Biochemist: A methionine on a target helix sits among side chains from all three CDR loops of our nanobody. The target is a thiamine pyrophosphate enzyme TPP-binding domain-containing protein from Burkholderiales.

Target sequence: MNLGHACAAIAAARKSLCPQAPLVATMSAQFVFDMLGEKERRIDSVPLMGGAAGLGLGIALAQPELPVIVVDGDASLLMELGGLVTVAHNKPRHFVHFVVHNSAQFNGLINLPTAGSEPTCDFGGMARAAGYDEVHRIDSIEALSAMLPTILSQQGTTFVDLVVAADPRRVGPEAPQPLLPELQFVRMRHAVRQLRSTLNG

Starting nanobody: QLQLVESGGGLVQAGGSMRLSCAASRNLDDYVNGWHRQAPGKQRELVAKILESYIDYADSVKGRFTISRDNTKNTVYLQMNSLKVEDTAVYYCAAENLETYKYYWGQGTQVTVSS

Folding the sequences together gives this model.
């Protein structure tokens, strides 16, 4: 399953089933949602990895009637694994936590293997042990598309381990890098202000 | 290198229909495809985007325009119905690579809607 296609399926399902749901994205998913133009009610976790679930939880607790969708990375989850316990303990009414499981992290303009490499890491098992109500593992676009109506309608906490192929990142004229390091903080400030306005107004 | 070639533009009366085509030099499976337009003296604006089941339209064309993609023909389409004079623009096919983020443009095709 390709990361781009997985994010497109999530975005399409959100648009049709719960367009009011805030979307929190990590770095890799952020880039795909940018290409799609999926910007309504969206906020990205800033470069300090591990923040996506906590940010989503904060939104869910402030707006308990809204579903919240988090699209996290496997390396990002591992950097703040205790966030699973924090989410489960606070019992948000409708919290959907996707983790992009590609067994790599992008660092120094290359993909590096992560501790999530097979067979050593069962993210779904960790989420269940932390107290998530529903756990899924999905490794095909067909299965994802079939399950998304159920996943987005489930109450309580839902964790989804999304198994995708490692995304080859290249450097050079044929692979221009996004202008993200300086722009991420500016974008986050604007996104937070816009989301607050939308949710309070 | 990905090459995109638009066709199907021309002159049409208001209320009419037109179909634009965009032929790609290779398979589009790893691309987000779109149509943009630029009216005289205005900025280029998004019209529609497509990747698999994800489709998005500009508010100004929603319900009148339909984007589609035929991966077996490496072709992206824009069906334009109920055309208005304000739809007059150069229409550009676009593709953005999911892995490299590189953006590719066609050379554009003129659409002129007469009253």
């Amino acid at each position: 399953m390709n990361l781009g296609h997985a994010c497109a399926a999530i975005a399409a399902a959100r648009k049709s089933l719960c367009p009011q749901a805030p979307l929190v994205a990590t770095m890799s998913a952020q880039f795909v949602f940018d290409m799609l133009g999926e910007k309504e009610r969206r906020i990205d976790s800033v470069p300090l990895m591990g923040g996506a679930a906590g940010l989503g939880l904060g939104i869910a607790l402030a707006q308990p009637e809204l579903p919240v969708i988090v699209v996290d990375g496997d390396a990002s989850l591992l950097m703040e694994l205790g966030g699973l316990v924090t989410v489960a303990h606070n019992k948000p009414r409708h919290f959907v936590h996707f983790v992009v499981h590609n067994s790599a992290q992008f660092n120094g303009l290359i993909n590096l293997p992560t501790a999530g490499s097979e067979p050593t890491c069962d993210f779904g098992g960790m989420a269940r042990a932390a107290g998530y109500d529903e756990v899924h593992r999905i490794d095909s676009i067909e299965a994802l598309s079939a399950m998304l109506p159920t996943i987005l309608s489930q109450q309580g906490t839902t964790f989804v381990d999304l198994v995708v192929a490692a995304d080859p990142r290249r450097v050079g004229p044929e692979a221009p890098q996004p202008l993200l390091p300086e722009l991420q903080f500016v974008r986050m400030r604007h996104a937070v202000r816009q989301l607050r306005s939308t949710l309070n107004g | 290198q990905l090459q995109l070639v638009e066709s199907g533009g021309g002159l049409v009366q208001a209320g009419g229909s037109m179909r634009l085509s965009c032929a790609a030099s290779r398979n589009l499976d790893d691309y987000v495809n779109g149509w943009h337009r630029q009216a005289p003296g205005k900025q280029r604006e998004l019209v529609a985007k497509i990747l698999e089941s994800y489709i998005d339209y500009a508010d100004s064309v929603k319900g009148r325009f339909t984007i589609s993609r035929d991966n077996t023909k490496n072709t992206v389409y824009l069906q334009m119905n109920s055309l208005k004079v304000e739809d007059t623009a150069v229409y550009y096919c676009a593709a953005e690579n999911l892995e490299t983020y590189k953006y590719y443009w066609g050379q554009g095709t003129q659409v002129t809607v007469s009253s």

Structural biologist: The structures and the effects of each nanobody swap all come from computation, not experiment.

Biochemist: In CDR3, K102 rests against the target's E174. Tell me whether K102Q leaves the nanobody binding the target better or worse than the starting design.

Structural biologist: Neither; predicted binding is about equal, so K102 stays. Glutamine only grazes E174, which suggests that this contact matters little in the starting design.

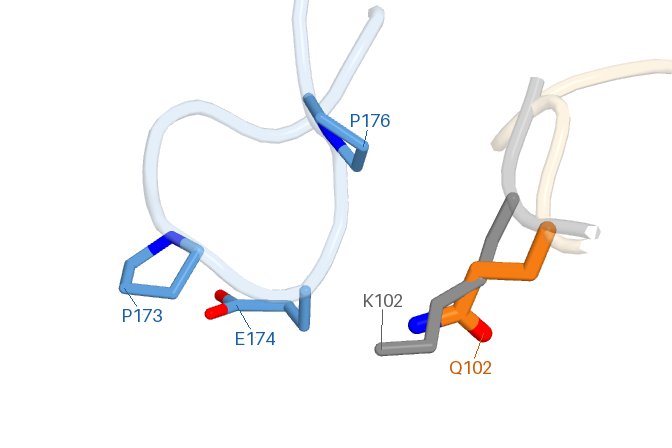
K102Q, with the old side chain gray, the new one orange, and target residues P173, E174 and P176 blue. Here and below, any dashes link polar atoms that lie close in one sampled model; the description keeps to bonds found in a majority of the models.

Biochemist: L98 in CDR3 touches the target's G4 and M35. Would you expect L98I to help?

Structural biologist: No, modelled engagement seems unaffected, and L98 stays. Isoleucine keeps both contacts and adds the target's H5, while binder D30 gains a hydrogen bond to target N2, all without evident benefit.

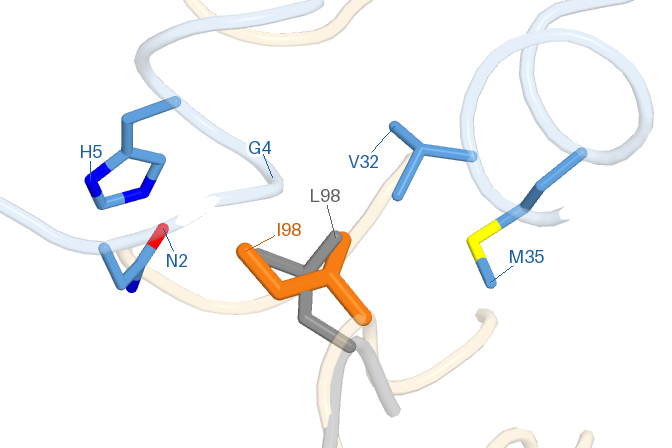
L98I beside target residues N2, G4, H5 and M35.

Biochemist: Y101 in CDR3 lies against the target's F31, M35 and P178. What does Y101R do to affinity?

Structural biologist: It raises predicted affinity greatly, giving the best design so far. Arginine keeps F31 and M35 but loses P178, and binder E99 no longer sits close to the target's D167. Relief of that repulsion between acids may contribute.

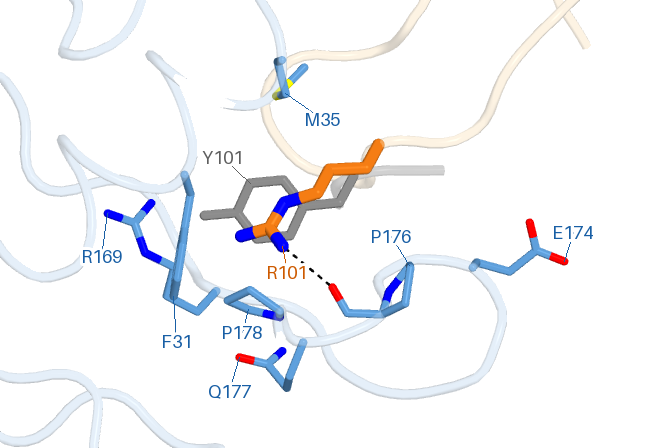
Y101R with target residues F31, M35 and P178.

Biochemist: Y54 in CDR2 covers the target's A8, A11, A12 and L36, and hydrogen-bonds to E38 and the L36 backbone. Is Y54M better or worse than the best design so far?

Structural biologist: Far worse in the prediction, with no reliable placement of the binder. Methionine is hydrophobic, but probably cannot replace a flat ring carrying a hydroxyl.

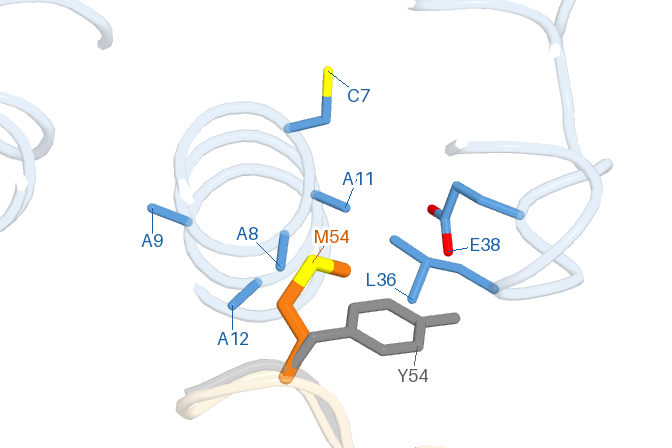
Y54M laid onto the earlier design's pose, near target residues A8, A11, A12, L36 and E38.

Biochemist: With R101 in place, L98 still meets the target's G4 and M35. Should L98I help here?

Structural biologist: No, it is expected to hinder engagement. Isoleucine holds those contacts, but binder V32 loses target L36, and binder L51 loses target H5. Branching near the backbone may shift neighbouring loops in this setting.

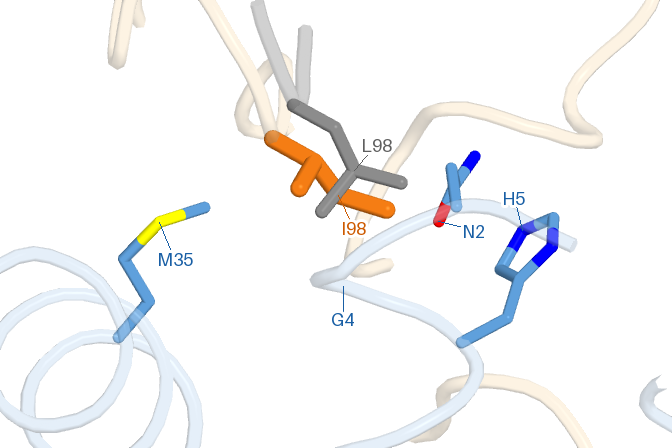
L98I near target residues G4, H5 and M35.

Biochemist: Back to our Y54, on the target's alanine patch. Tell me what Y54V does to affinity.

Structural biologist: It lowers computed affinity sharply, and the binding arrangement becomes uncertain. Valine is probably too short to span the patch, and its side chain makes no hydrogen bonds.

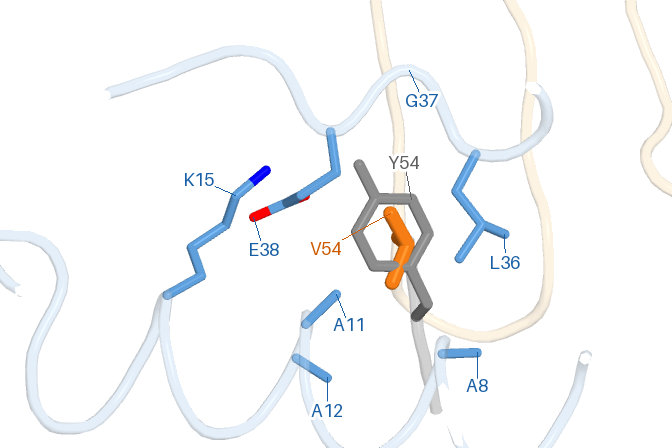
Y54V with target residues A8, A11, A12, L36 and E38.

Biochemist: D56 in CDR2 forms a salt bridge with the target's K15. Does D56E leave the nanobody binding better or worse than the best design so far?

Structural biologist: Worse, as modelled. The bridge survives, but the longer side chain brings its charge near the target's E38, which likely repels it.

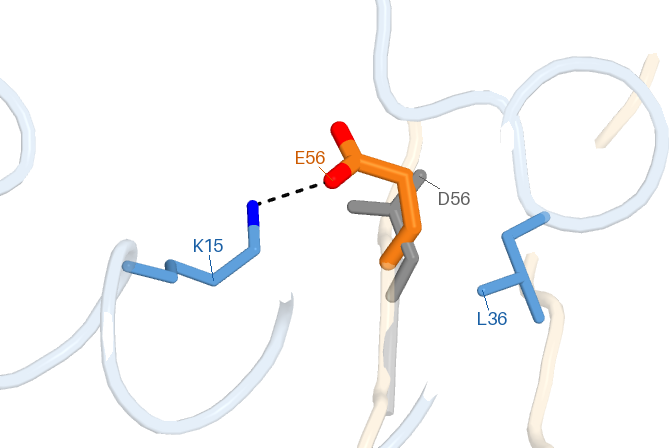
D56E beside target residues K15 and L36.

Biochemist: Our R101 leans on the target's F31 and M35. Would you expect R101K to help?

Structural biologist: No, it is predicted to hinder engagement severely, and no dependable pose emerges. Positive charge alone seems insufficient. Arginine's broad, flat end may suit this surface in a way lysine's tip cannot.

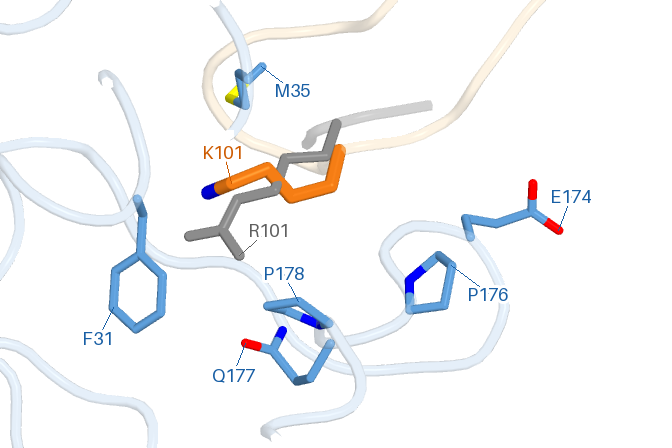
R101K with target residues F31, M35 and E174.

Biochemist: T100 in CDR3 now just brushes the target's E174, A175 and P176. What does T100V do to affinity?

Structural biologist: It lowers predicted affinity. Valine settles against the target's R170, E174 and A175, so closer packing does not guarantee improvement. Replacing a hydroxyl with a methyl may be costly among charged neighbours.

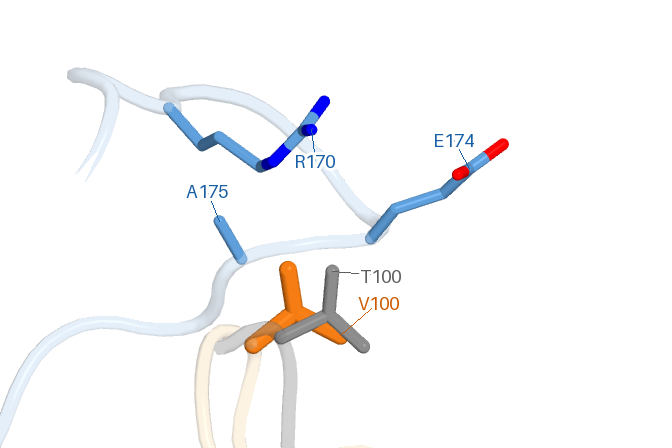
T100V beside target residues R170, E174 and A175.

Biochemist: In the best design so far, K102 makes a salt bridge with the target's E174. Does the nanobody bind better or worse with K102D?

Structural biologist: Worse, by prediction. Aspartate finds no lasting target contact, presumably because it is short and shares the charge of E174.

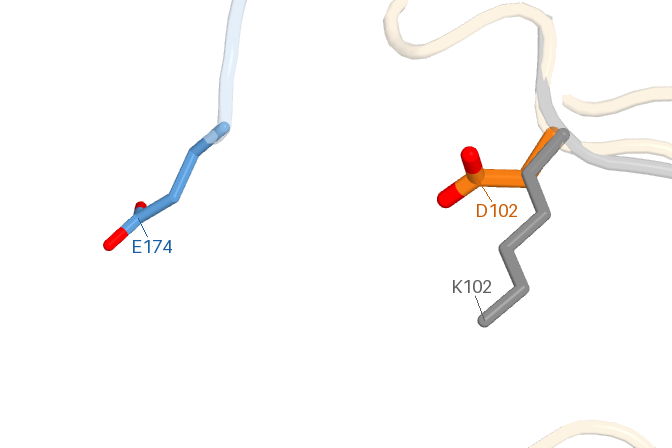
K102D and target residue E174.

Biochemist: E96 in CDR3 sits against the target's M35. Should E96P help engagement?

Structural biologist: No, it is expected to hinder it. Proline hardly reaches M35, and binder E99 again approaches target D167. Those changes seem to outweigh a new hydrogen bond from binder K49 to the target's L36 backbone, and firmer contact between binder T100 and target A175.

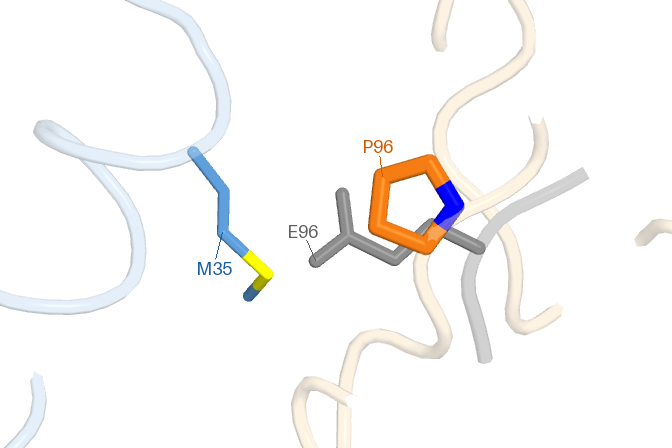
E96P and target residue M35.

Biochemist: Our Y54 combines packing on the target's alanines with hydrogen bonds to L36 and E38. Tell me what Y54Q does to affinity.

Structural biologist: It lowers modelled affinity a great deal, leaving the binder's position unresolved. Glutamine can hydrogen-bond, but probably lacks the ring's shape and rigidity. Y101R remains the only swap carried forward.

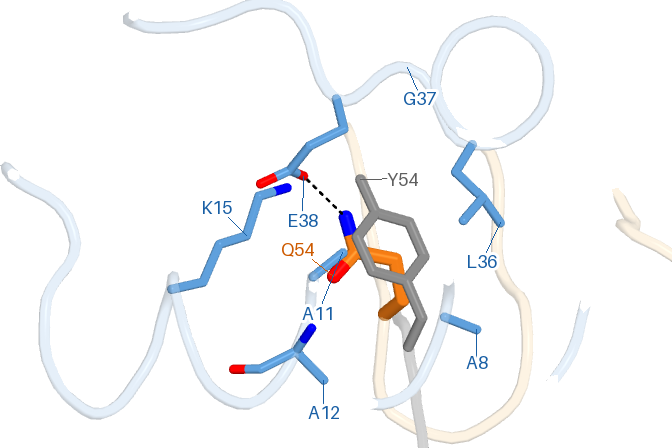
Y54Q among target residues A8, A11, A12, L36 and E38.

Biochemist: E99 in CDR3 only skims the target's P168 and R170. Tell me whether E99F leaves the nanobody binding better or worse than the best design so far.

Structural biologist: Better in the prediction, making this variant the best design so far. Phenylalanine lies against the target's D167 and P168, though binder L51 loses target H5. The ring likely gains packing on the proline while removing an acid from the vicinity of D167.

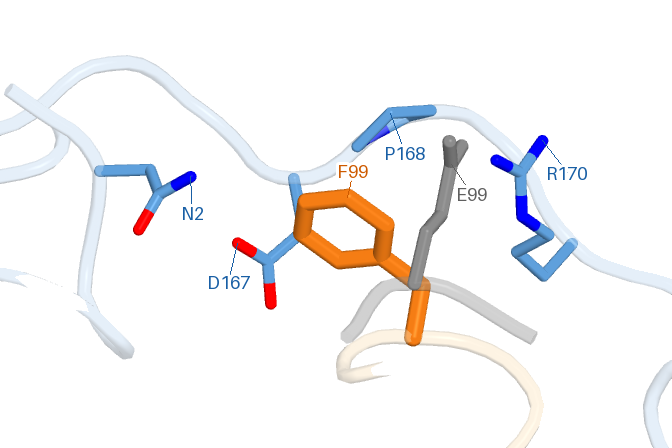
E99F with target residues N2, D167, P168 and R170.

Biochemist: E52 in CDR2 contacts the target's H5. Would you expect adding E52L to help?

Structural biologist: Yes, it is predicted to help, and it is carried forward. Leucine keeps H5 and also reaches the target's I141, a hydrophobic partner that probably suits it better than glutamate.

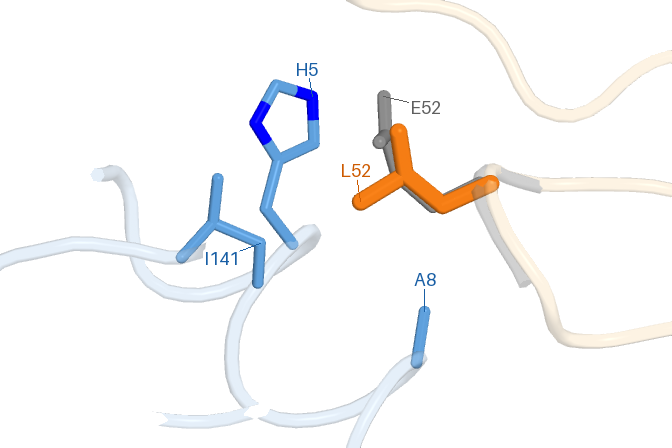
E52L beside target residues H5, A8 and I141.

Biochemist: With F99 and L52 present, our L98 still touches the target's G4 and M35. What does L98I do to affinity now?

Structural biologist: It leaves computed affinity about unchanged, so L98 stays. Isoleucine only grazes the target's N2, G4, H5 and M35, and binder V32 loses target M35 and L36. The contacts don't explain why this is tolerated.

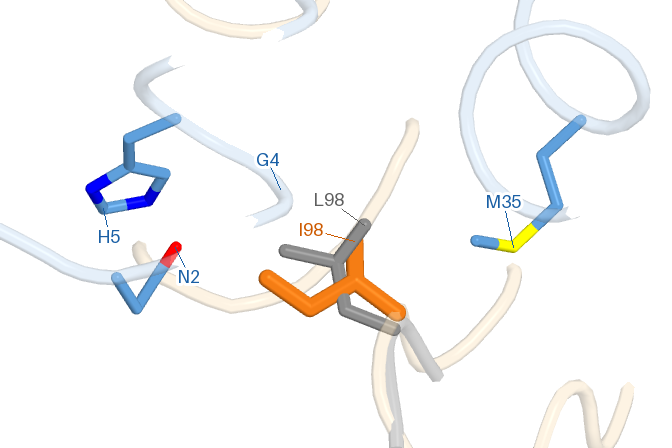
L98I with target residues N2, G4, H5 and M35.

Biochemist: Which design is best overall?

Structural biologist: The one combining E52L, E99F and Y101R. It is predicted to bind far better than the start, with a confidently modelled interface.

Final sequence: QLQLVESGGGLVQAGGSMRLSCAASRNLDDYVNGWHRQAPGKQRELVAKILLSYIDYADSVKGRFTISRDNTKNTVYLQMNSLKVEDTAVYYCAAENLFTRKYYWGQGTQVTVSS

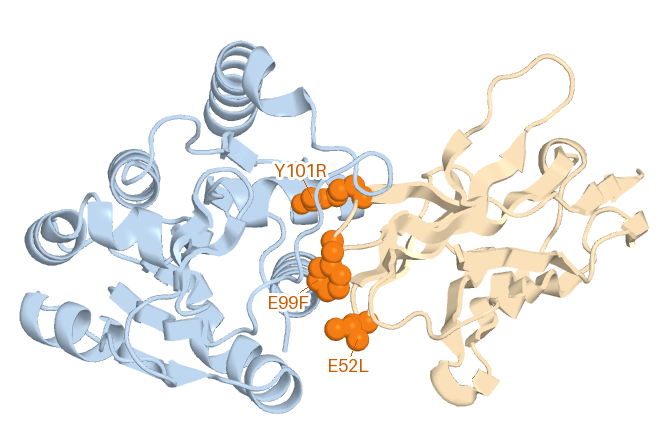
The whole final complex, with the target pale blue, the binder pale orange, and the side chains of L52, F99 and R101 as orange spheres.

Biochemist: So what does this target want from a binder?

Structural biologist: The predictions favor surrounding the target's M35 with binder V32, E96, L98 and R101, while K49 hydrogen-bonds to its backbone. Two binder positions look especially demanding: tyrosine at 54, for the target's alanine patch, L36 and E38, and arginine at 101, against its F31 and M35.

They also favor hydrophobic side chains at binder positions 52 and 99, with leucine reaching target I141 and phenylalanine on target P168. Binder D56 and K102 supply opposite charges for the target's K15 and E174.

In the binder, they argue against methionine, valine or glutamine at 54, lysine at 101, a longer acid at 56, aspartate at 102, proline at 96 and valine at 100. Isoleucine at 98 is neutral at best.